# Fitting a minibinder to a DUF5615 domain

How can one small protein complement a charged strand edge and a pair of helices studded with both greasy and polar side chains? That was the problem posed by this site on a DUF5615 domain-containing protein from Pseudomonadota. All structures were predictions, and effects on binding were judged from them rather than measured.

Target: MKPRFKLDENLPSWAGELLRDENYDVETVLSEQLGGAVDSVILDACRAEMRVLVTLDLDFADIRAYPPKNHHGIWVLRPDQQSLHSILGLLRGATKLLATEVPDARLWIVESQRIRIRE

Starting 91-residue binder: SEREYFVDYLDKDPAWAALELAAAIYDKGDALAGFKVLADGIDKGYNERPFRLLILEFLENYDPKNENMVKAAEFLKENAEKFAPVLKAAQ

Predicted structure:
């Protein structure tokens, strides 16, 4: 029952390696997909592959557009700065929370000092 | 429904703490000083597995016009034996 991940192309490659070091199955999204159709195509791929989407794109935080019950998890990362240290801290915090929370059918808003979970 | 968890930044893993410090220094433009923090952690016997994350970021964003990055790369070469296990942990 270990979650599997798909990372948005805007995330640095070491983000995937951080998760793989914890023995998670990780894939990345192809960068050639565009626009609003790109967003739904990305999430459809995550649904088909039963993966948690990890993204910096706040559009995925809209629970009316992407009801949590209809996907296998979305992590929307909200770093204070788009910097190595900030994103590293968010991913470390989220991966540590996996000991307590399951990501399936949940929206996680991952911030520097807190993680909010919607279901 | 909604619930929240507060994240504690005091990471008790000394290797992760060293990585976080090195990452903050790196973000300010000082890759060389960041790598020296990693080297100190290796010398102290910390579990260096996560250190490769910073090295991956550096290699993917390497700019030969940046004098600090050139010096950081030279530091890695001068300490290649010390850093070799860090890169092997990635495989």
């Amino acid at each position: 029952m270990k979650p599997r991940f798909k990372l948005d192309e805007n995330l640095p490659s070491w983000a995937g390696e951080l998760l793989r070091d914890e023995n998670y199955d990780v894939e990345t999204v192809l960068s050639e997909q565009l626009g609003g159709a790109v967003d739904s195509v990305i999430l459809d791929a995550c649904r088909a592959e039963m993966r948690v989407l990890v993204t910096l794109d706040l559009d995925f935080a809209d629970i009316r557009a992407y009801p949590p019950k209809n996907h296998h998890g979305i992590w929307v990362l909200r770093p204070d700065q788009q910097s190595l240290h900030s994103i590293l801290g968010l991913l470390r915090g989220a991966t540590k929370l996996l000991a307590t929370e399951v990501p399936d059918a949940r929206l996680w808003i991952v911030e520097s000092q807190r993680i909010r979970i919607r279901e | 429904s909604e619930r929240e968890y507060f994240v504690d930044y005091l990471d008790k893993d000394p290797a992760w703490a060293a990585l976080e410090l090195a990452a903050a220094i790196y973000d300010k433009g000082d890759a060389l000083a960041g790598f020296k923090v990693l080297a100190d952690g290796i010398d102290k016997g910390y579990n260096e597995r996560p250190f490769r994350l910073l090295i991956l970021e550096f290699l993917e964003n390497y700019d030969p016009k940046n004098e600090n990055m050139v010096k950081a790369a030279e530091f890695l070469k001068e300490n290649a034996e010390k850093f070799a296990p860090v890169l092997k942990a990635a495989q």

Each step mutated the working design, the best binder so far, and was compared with it. Mutated residues are always the binder's, and the partners they touched are the target's.

## The strand edge and its neighboring helices

The first step changed Tyr9 to Ile, Asp13 to Gln and Arg49 to Pro. Tyr9 had rested on the target's Ser112, while Asp13 grazed Arg92 and Arg49 grazed Asp21. The design ranked far worse. None of the replacements held a steady contact, and proline may have disturbed its helix.

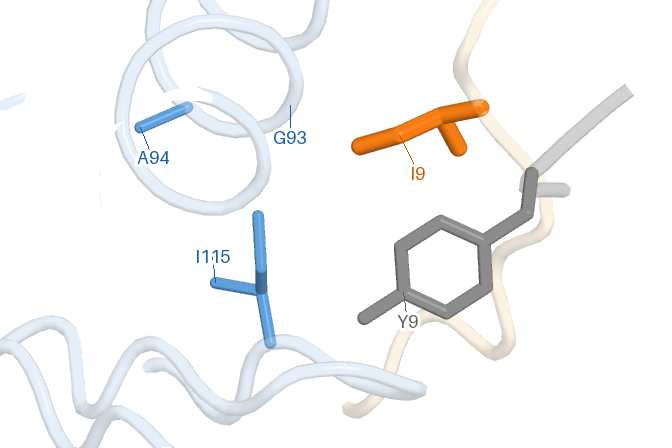
Tyr9 to Ile near target Gly93, Ala94 and Ile115, with the old binder laid onto the new pose (old side chain gray, new orange, target blue). Here and below, any dashes link polar atoms that lie close in one sampled model; a bond that most other predictions lack is treated as absent in the text.

Next came Glu2 to His, Glu4 to Arg and Ala24 to Leu. The glutamates had formed salt bridges, Glu2 with Arg116 and Arg118 and Glu4 with Arg114, and Ala24 had touched His85. Predicted affinity hardly moved, and the working design stayed. The bridges vanished, but all the new side chains packed against the target, suggesting that those charge pairs were dispensable.

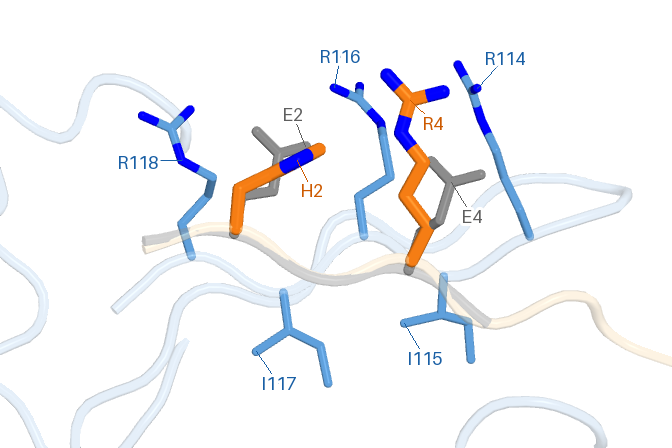
Glu2 to His and Glu4 to Arg beside target Arg114, Arg116 and Arg118.

Leu19 to Tyr, Glu20 to Lys and Leu53 to Ile followed. Leu19 had contacted Leu88, Glu20 had brushed His85, Leu88 and Arg92, and Leu53 had covered Trp14, Glu17 and Leu18. This variant ranked lower. Tyr19 traded Leu88 for a hydrogen bond to His85, Lys20 found no steady partner, and Ile53 shifted from Glu17 and Leu18 toward Leu84 and Leu88, so the helices probably fitted less well.

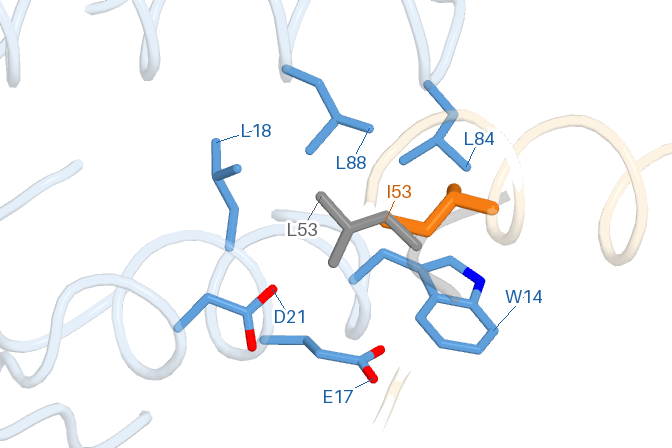
Leu53 to Ile among target Trp14, Leu18, Leu84 and Leu88.

Another step combined Ala23 to Gln, Ala24 to Leu and Leu53 to Phe. Both alanines had lain against His85, Ala23 also against Leu84, and Leu53 against Trp14, Glu17 and Leu18. Predicted affinity decreased sharply. Phe53 kept those partners and added Leu88, but Gln23 lost Leu84, Leu24 lost His85, and the binder's Trp16 and Leu19 left Leu88. The added bulk may have pried the helices apart.

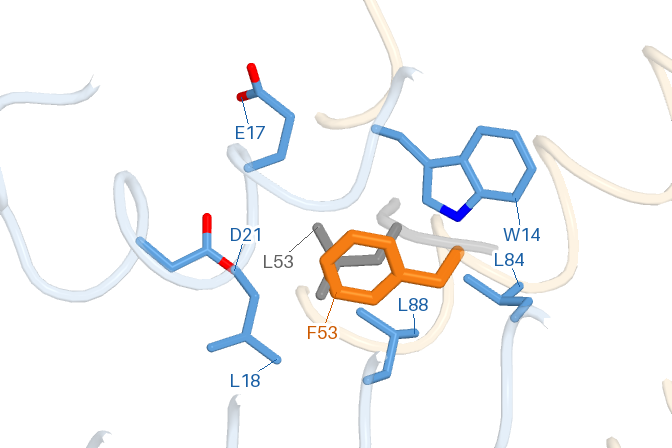
Leu53 to Phe near target Trp14, Leu18 and Leu88.

Glu4 to Gln, made alone, altered the salt-bridge partner of the target's Arg114. The ranking was essentially unchanged, and the mutation was not kept. Gln4 hydrogen-bonded to the same arginine, so a neutral partner apparently sufficed.

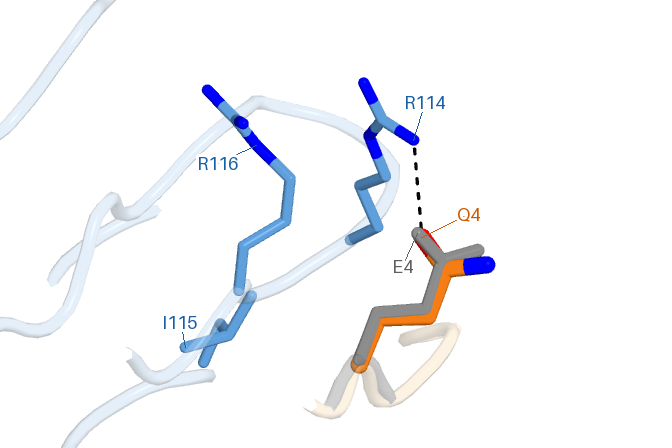
Glu4 to Gln beside target Arg114 and Arg116.

## The face around the target's Trp14

Glu20 to Ser, Ala24 to Ile and Leu53 to Glu came together. Glu20 had made only glancing contacts, Ala24 had met His85, and Leu53 had lain across Trp14, Glu17 and Leu18. The result ranked much lower. Ser20 and Ile24 changed little, while Glu53 hydrogen-bonded to the Leu18 backbone but sat close to Asp21. Repulsion between those acids plausibly contributed.

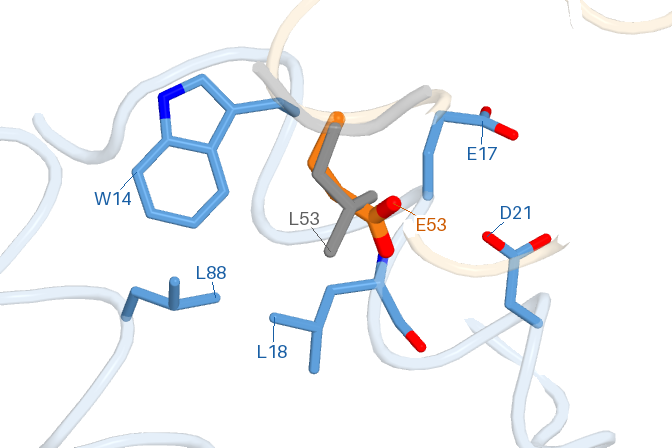
Leu53 to Glu near target Trp14, Leu18 and Asp21.

Then came Leu19 to Phe, Glu57 to Trp and Glu60 to Ile. Leu19 had touched Leu88, Glu57 had hydrogen-bonded to Trp14, and Glu60 to Ser13. Predicted affinity was far lower. Phe19 still reached Leu88 and Trp57 leaned on Trp14, but both hydrogen bonds were gone, a likely part of the cost.

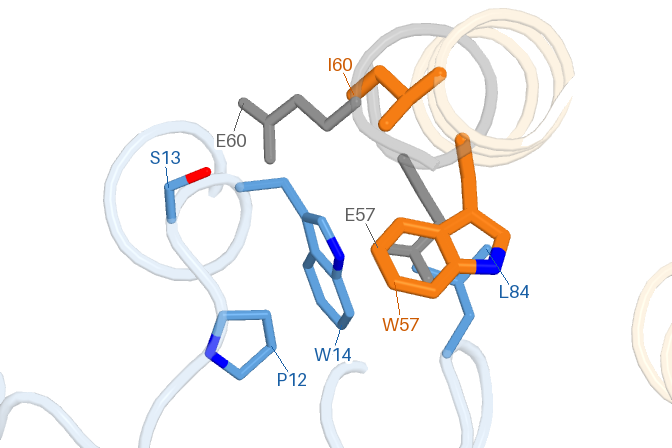
Glu57 to Trp and Glu60 to Ile by target Ser13, Trp14 and Leu84.

The next step made Phe6 to Leu, Asp11 to Glu and Glu57 to His. Phe6 had packed against Arg114, Asp11 had paired with Arg92, and Glu57 had bonded to Trp14 while touching Leu84. The variant ranked higher and became the working design. Leu6 barely reached the target, His57 preserved the glutamate's contacts, and Glu11 bridged both Arg92 and Lys96. That extra pairing may have helped, though no mutation was isolated.

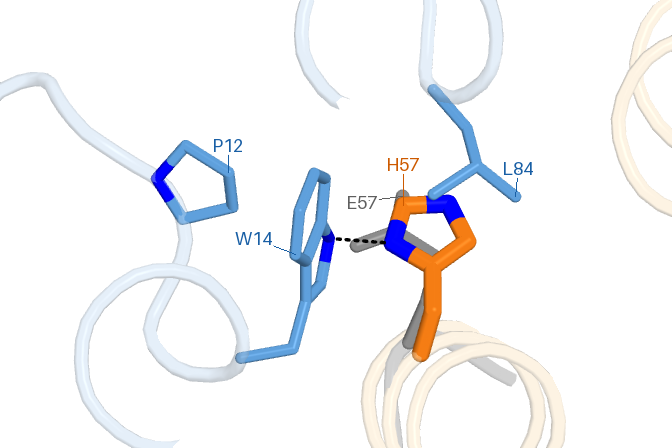
Glu57 to His beside target Trp14 and Leu84.

Glu11 to Asp, His57 to Asp and Leu59 to Ile altered the partner of Arg92 and Lys96, the partner of Trp14, and a residue without steady target contact. Predicted affinity held level, and the working design stood. Asp11 kept both bridges, so glutamate's length was apparently not essential, and Asp57 kept the hydrogen bond.

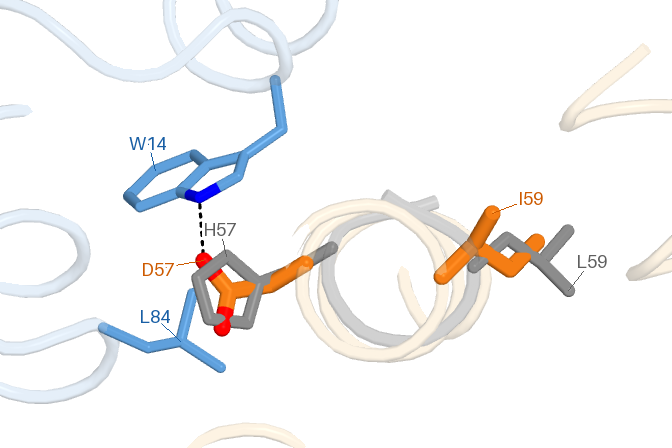
His57 to Asp and Leu59 to Ile, shown with target Trp14 and Leu84.

His57 to Ile changed only the residue that bonded to Trp14 and touched Leu84. The design ranked far worse. Ile57 packed on both but could not hydrogen-bond. Glu, His and Asp can each accept a bond from tryptophan's ring NH, whereas Ile and Trp cannot, which probably explains the pattern here.

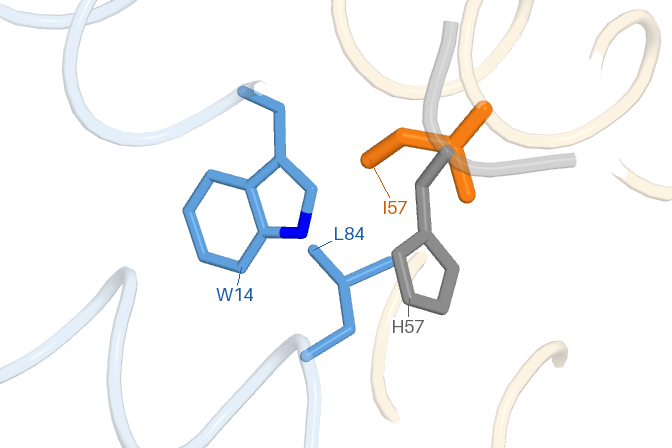
His57 to Ile against target Trp14 and Leu84.

## The helix ends and the flanking contacts

Glu4 to Asp, Tyr26 to Arg and Asp27 to Asn were tried together. Glu4 had paired with Arg114 and Tyr26 had packed on Leu84. Asp27 had hydrogen-bonded to Ser83 and the backbone of Leu84 and His85, where a target helix begins. Predicted affinity dropped steeply. Asp4 kept its bridge, but Arg26 and Asn27 largely disengaged, and the binder's His57 lost its bond to Trp14. Loosening around Leu84 was the likely cause.

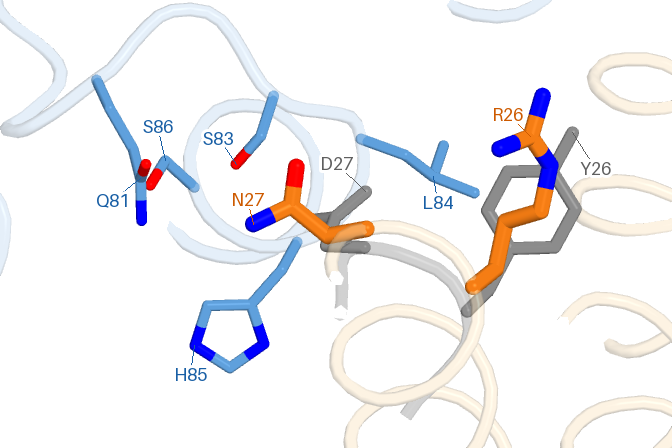
Asp27 to Asn and Tyr26 to Arg near target Ser83, Leu84 and His85.

Ser1 to Ala, Arg3 to Val and Asp27 to Ser followed. Ser1 and Arg3 had paired with the target strand through their backbones, Arg3 had also bridged Glu101 and Glu119, and Asp27 had capped the helix at Leu84. This design ranked lower. Backbone pairing survived, but Val3 lost the bridges and Ser27 bonded only to the His85 backbone. Either loss could have mattered.

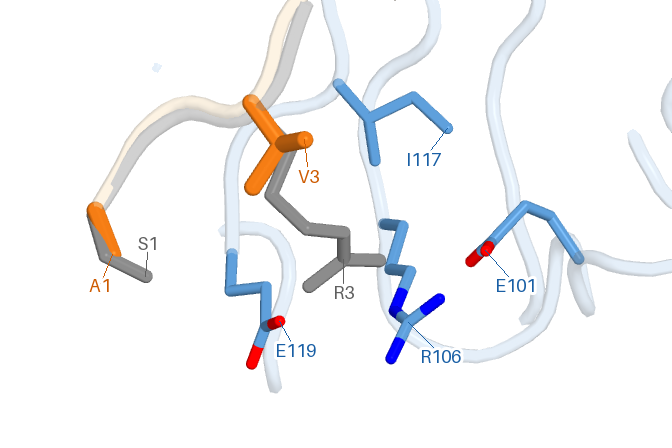
Arg3 to Val and Ser1 to Ala near target Glu101, Ile117 and Glu119.

Leu53 to Tyr, on its own, replaced the residue covering Trp14, Glu17 and Leu18. Predicted affinity increased, and the mutation was carried forward. Tyr53 retained that packing and hydrogen-bonded to Asp21. Its hydroxyl, which Leu, Ile and Phe lack, seemed to suit an acidic rim that would repel Glu.

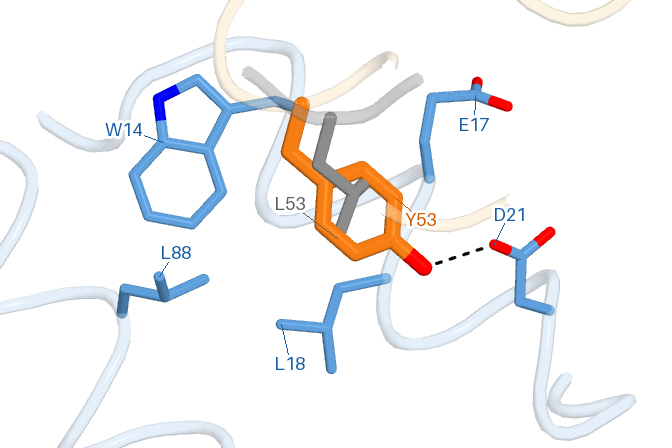
Leu53 to Tyr among target Trp14, Glu17, Leu18 and Asp21.

Asp27 to Gln was another lone change, at the residue bonded to Ser83 and the backbone of Leu84 and His85. It ranked much worse. Gln27 merely rested on Ser83. A short, negative side chain suits the exposed NH groups at a helix start, and Asn, Ser and Gln all appeared to be poorer caps.

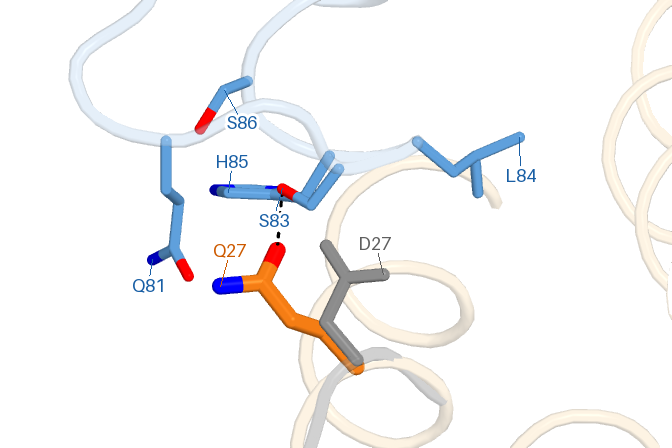
Asp27 to Gln beside target Ser83, Leu84 and His85.

Arg3 to Trp, Leu19 to Phe and Arg49 to Tyr came next. Arg3 had bridged Glu101 and Glu119, Leu19 had touched Leu88, and Arg49 had by now paired with Asp21. Predicted affinity fell a long way. Trp3 packed along the strand, Phe19 stayed on Leu88 and Tyr49 hydrogen-bonded to Glu22, but these apparently did not repay the lost salt bridges or the binder's Trp16 slipping off Leu88.

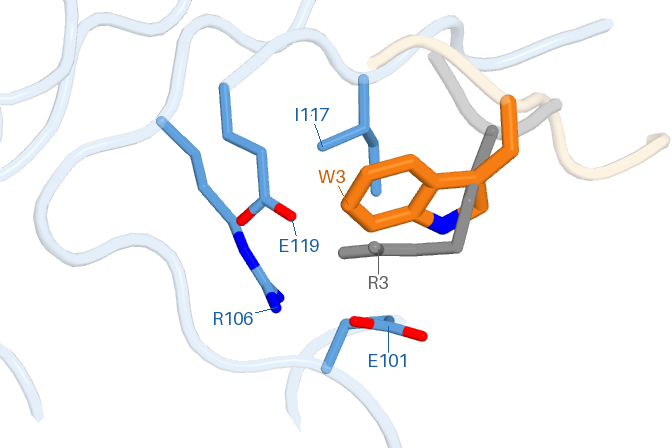
Arg3 to Trp near target Glu101, Arg106, Ile117 and Glu119.

Tyr5 to Lys, Glu20 to Met and Leu56 to Met made up another step. Tyr5 had packed on Leu97 and Ile117 and hydrogen-bonded to Glu101, Glu20 had skimmed His85, Leu88 and Arg92, and Leu56 had touched Trp14. The variant ranked better and became the working design. Lys5 formed a salt bridge with Glu101, Met20 settled on His85 and Leu88, and Met56 spread across Ser13, Trp14 and Glu17. Charge pairing and fuller packing may both have contributed.

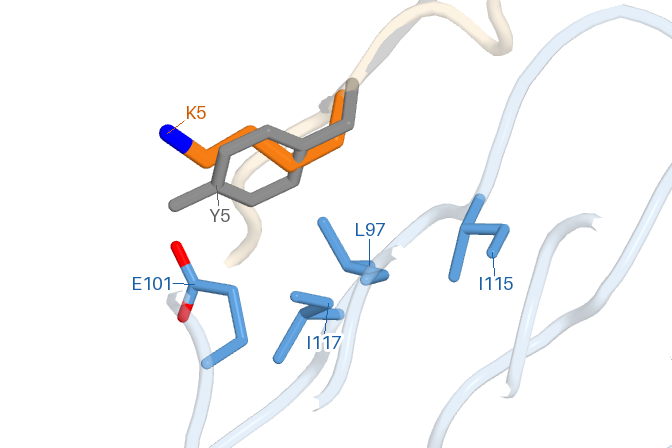
Tyr5 to Lys beside target Leu97, Glu101, Ile115 and Ile117.

## The whole interface

That design was the best overall, ranking far above the start with a confidently predicted interface. It carried Tyr5 to Lys, Phe6 to Leu, Asp11 to Glu, Glu20 to Met, Leu53 to Tyr, Leu56 to Met and Glu57 to His.

Final binder: SEREKLVDYLEKDPAWAALMLAAAIYDKGDALAGFKVLADGIDKGYNERPFRYLIMHFLENYDPKNENMVKAAEFLKENAEKFAPVLKAAQ

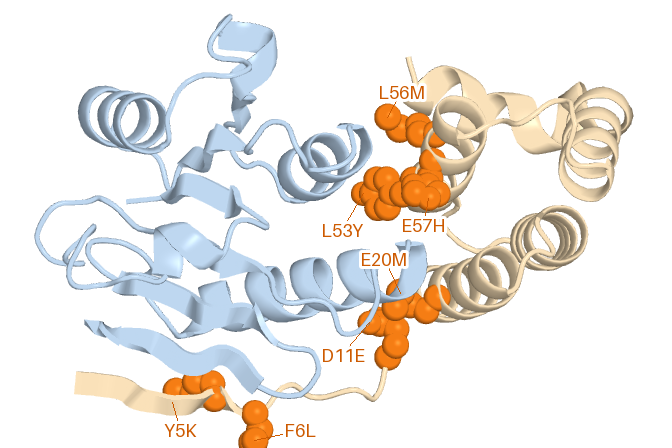
The final complex, with the target pale blue, the binder pale orange and side chains that differ from the start as orange spheres.

The predictions most clearly favored three binder features: Asp27 capping the target helix at Leu84, a hydrogen-bond acceptor at 57 for the target's Trp14, and Tyr53 spanning Trp14, Leu18 and Asp21.

With less direct evidence, they favored a strand paired to the target's edge, basic residues at binder positions 3 and 5 facing Glu101, and an acid at 11 facing Arg92 and Lys96. The binder's Trp16, Leu19, Met20 and Tyr26 covered the target's Leu84 and Leu88, and Met56 lay over Trp14. Positions 2 and 4 were tolerant.

The predictions argued against replacing Asp27 or putting a purely greasy side chain at 57. From combined mutations, they also cautioned against an acid at 53, aromatics at 19, extra bulk at 23 and the loss of Arg3 or Arg49.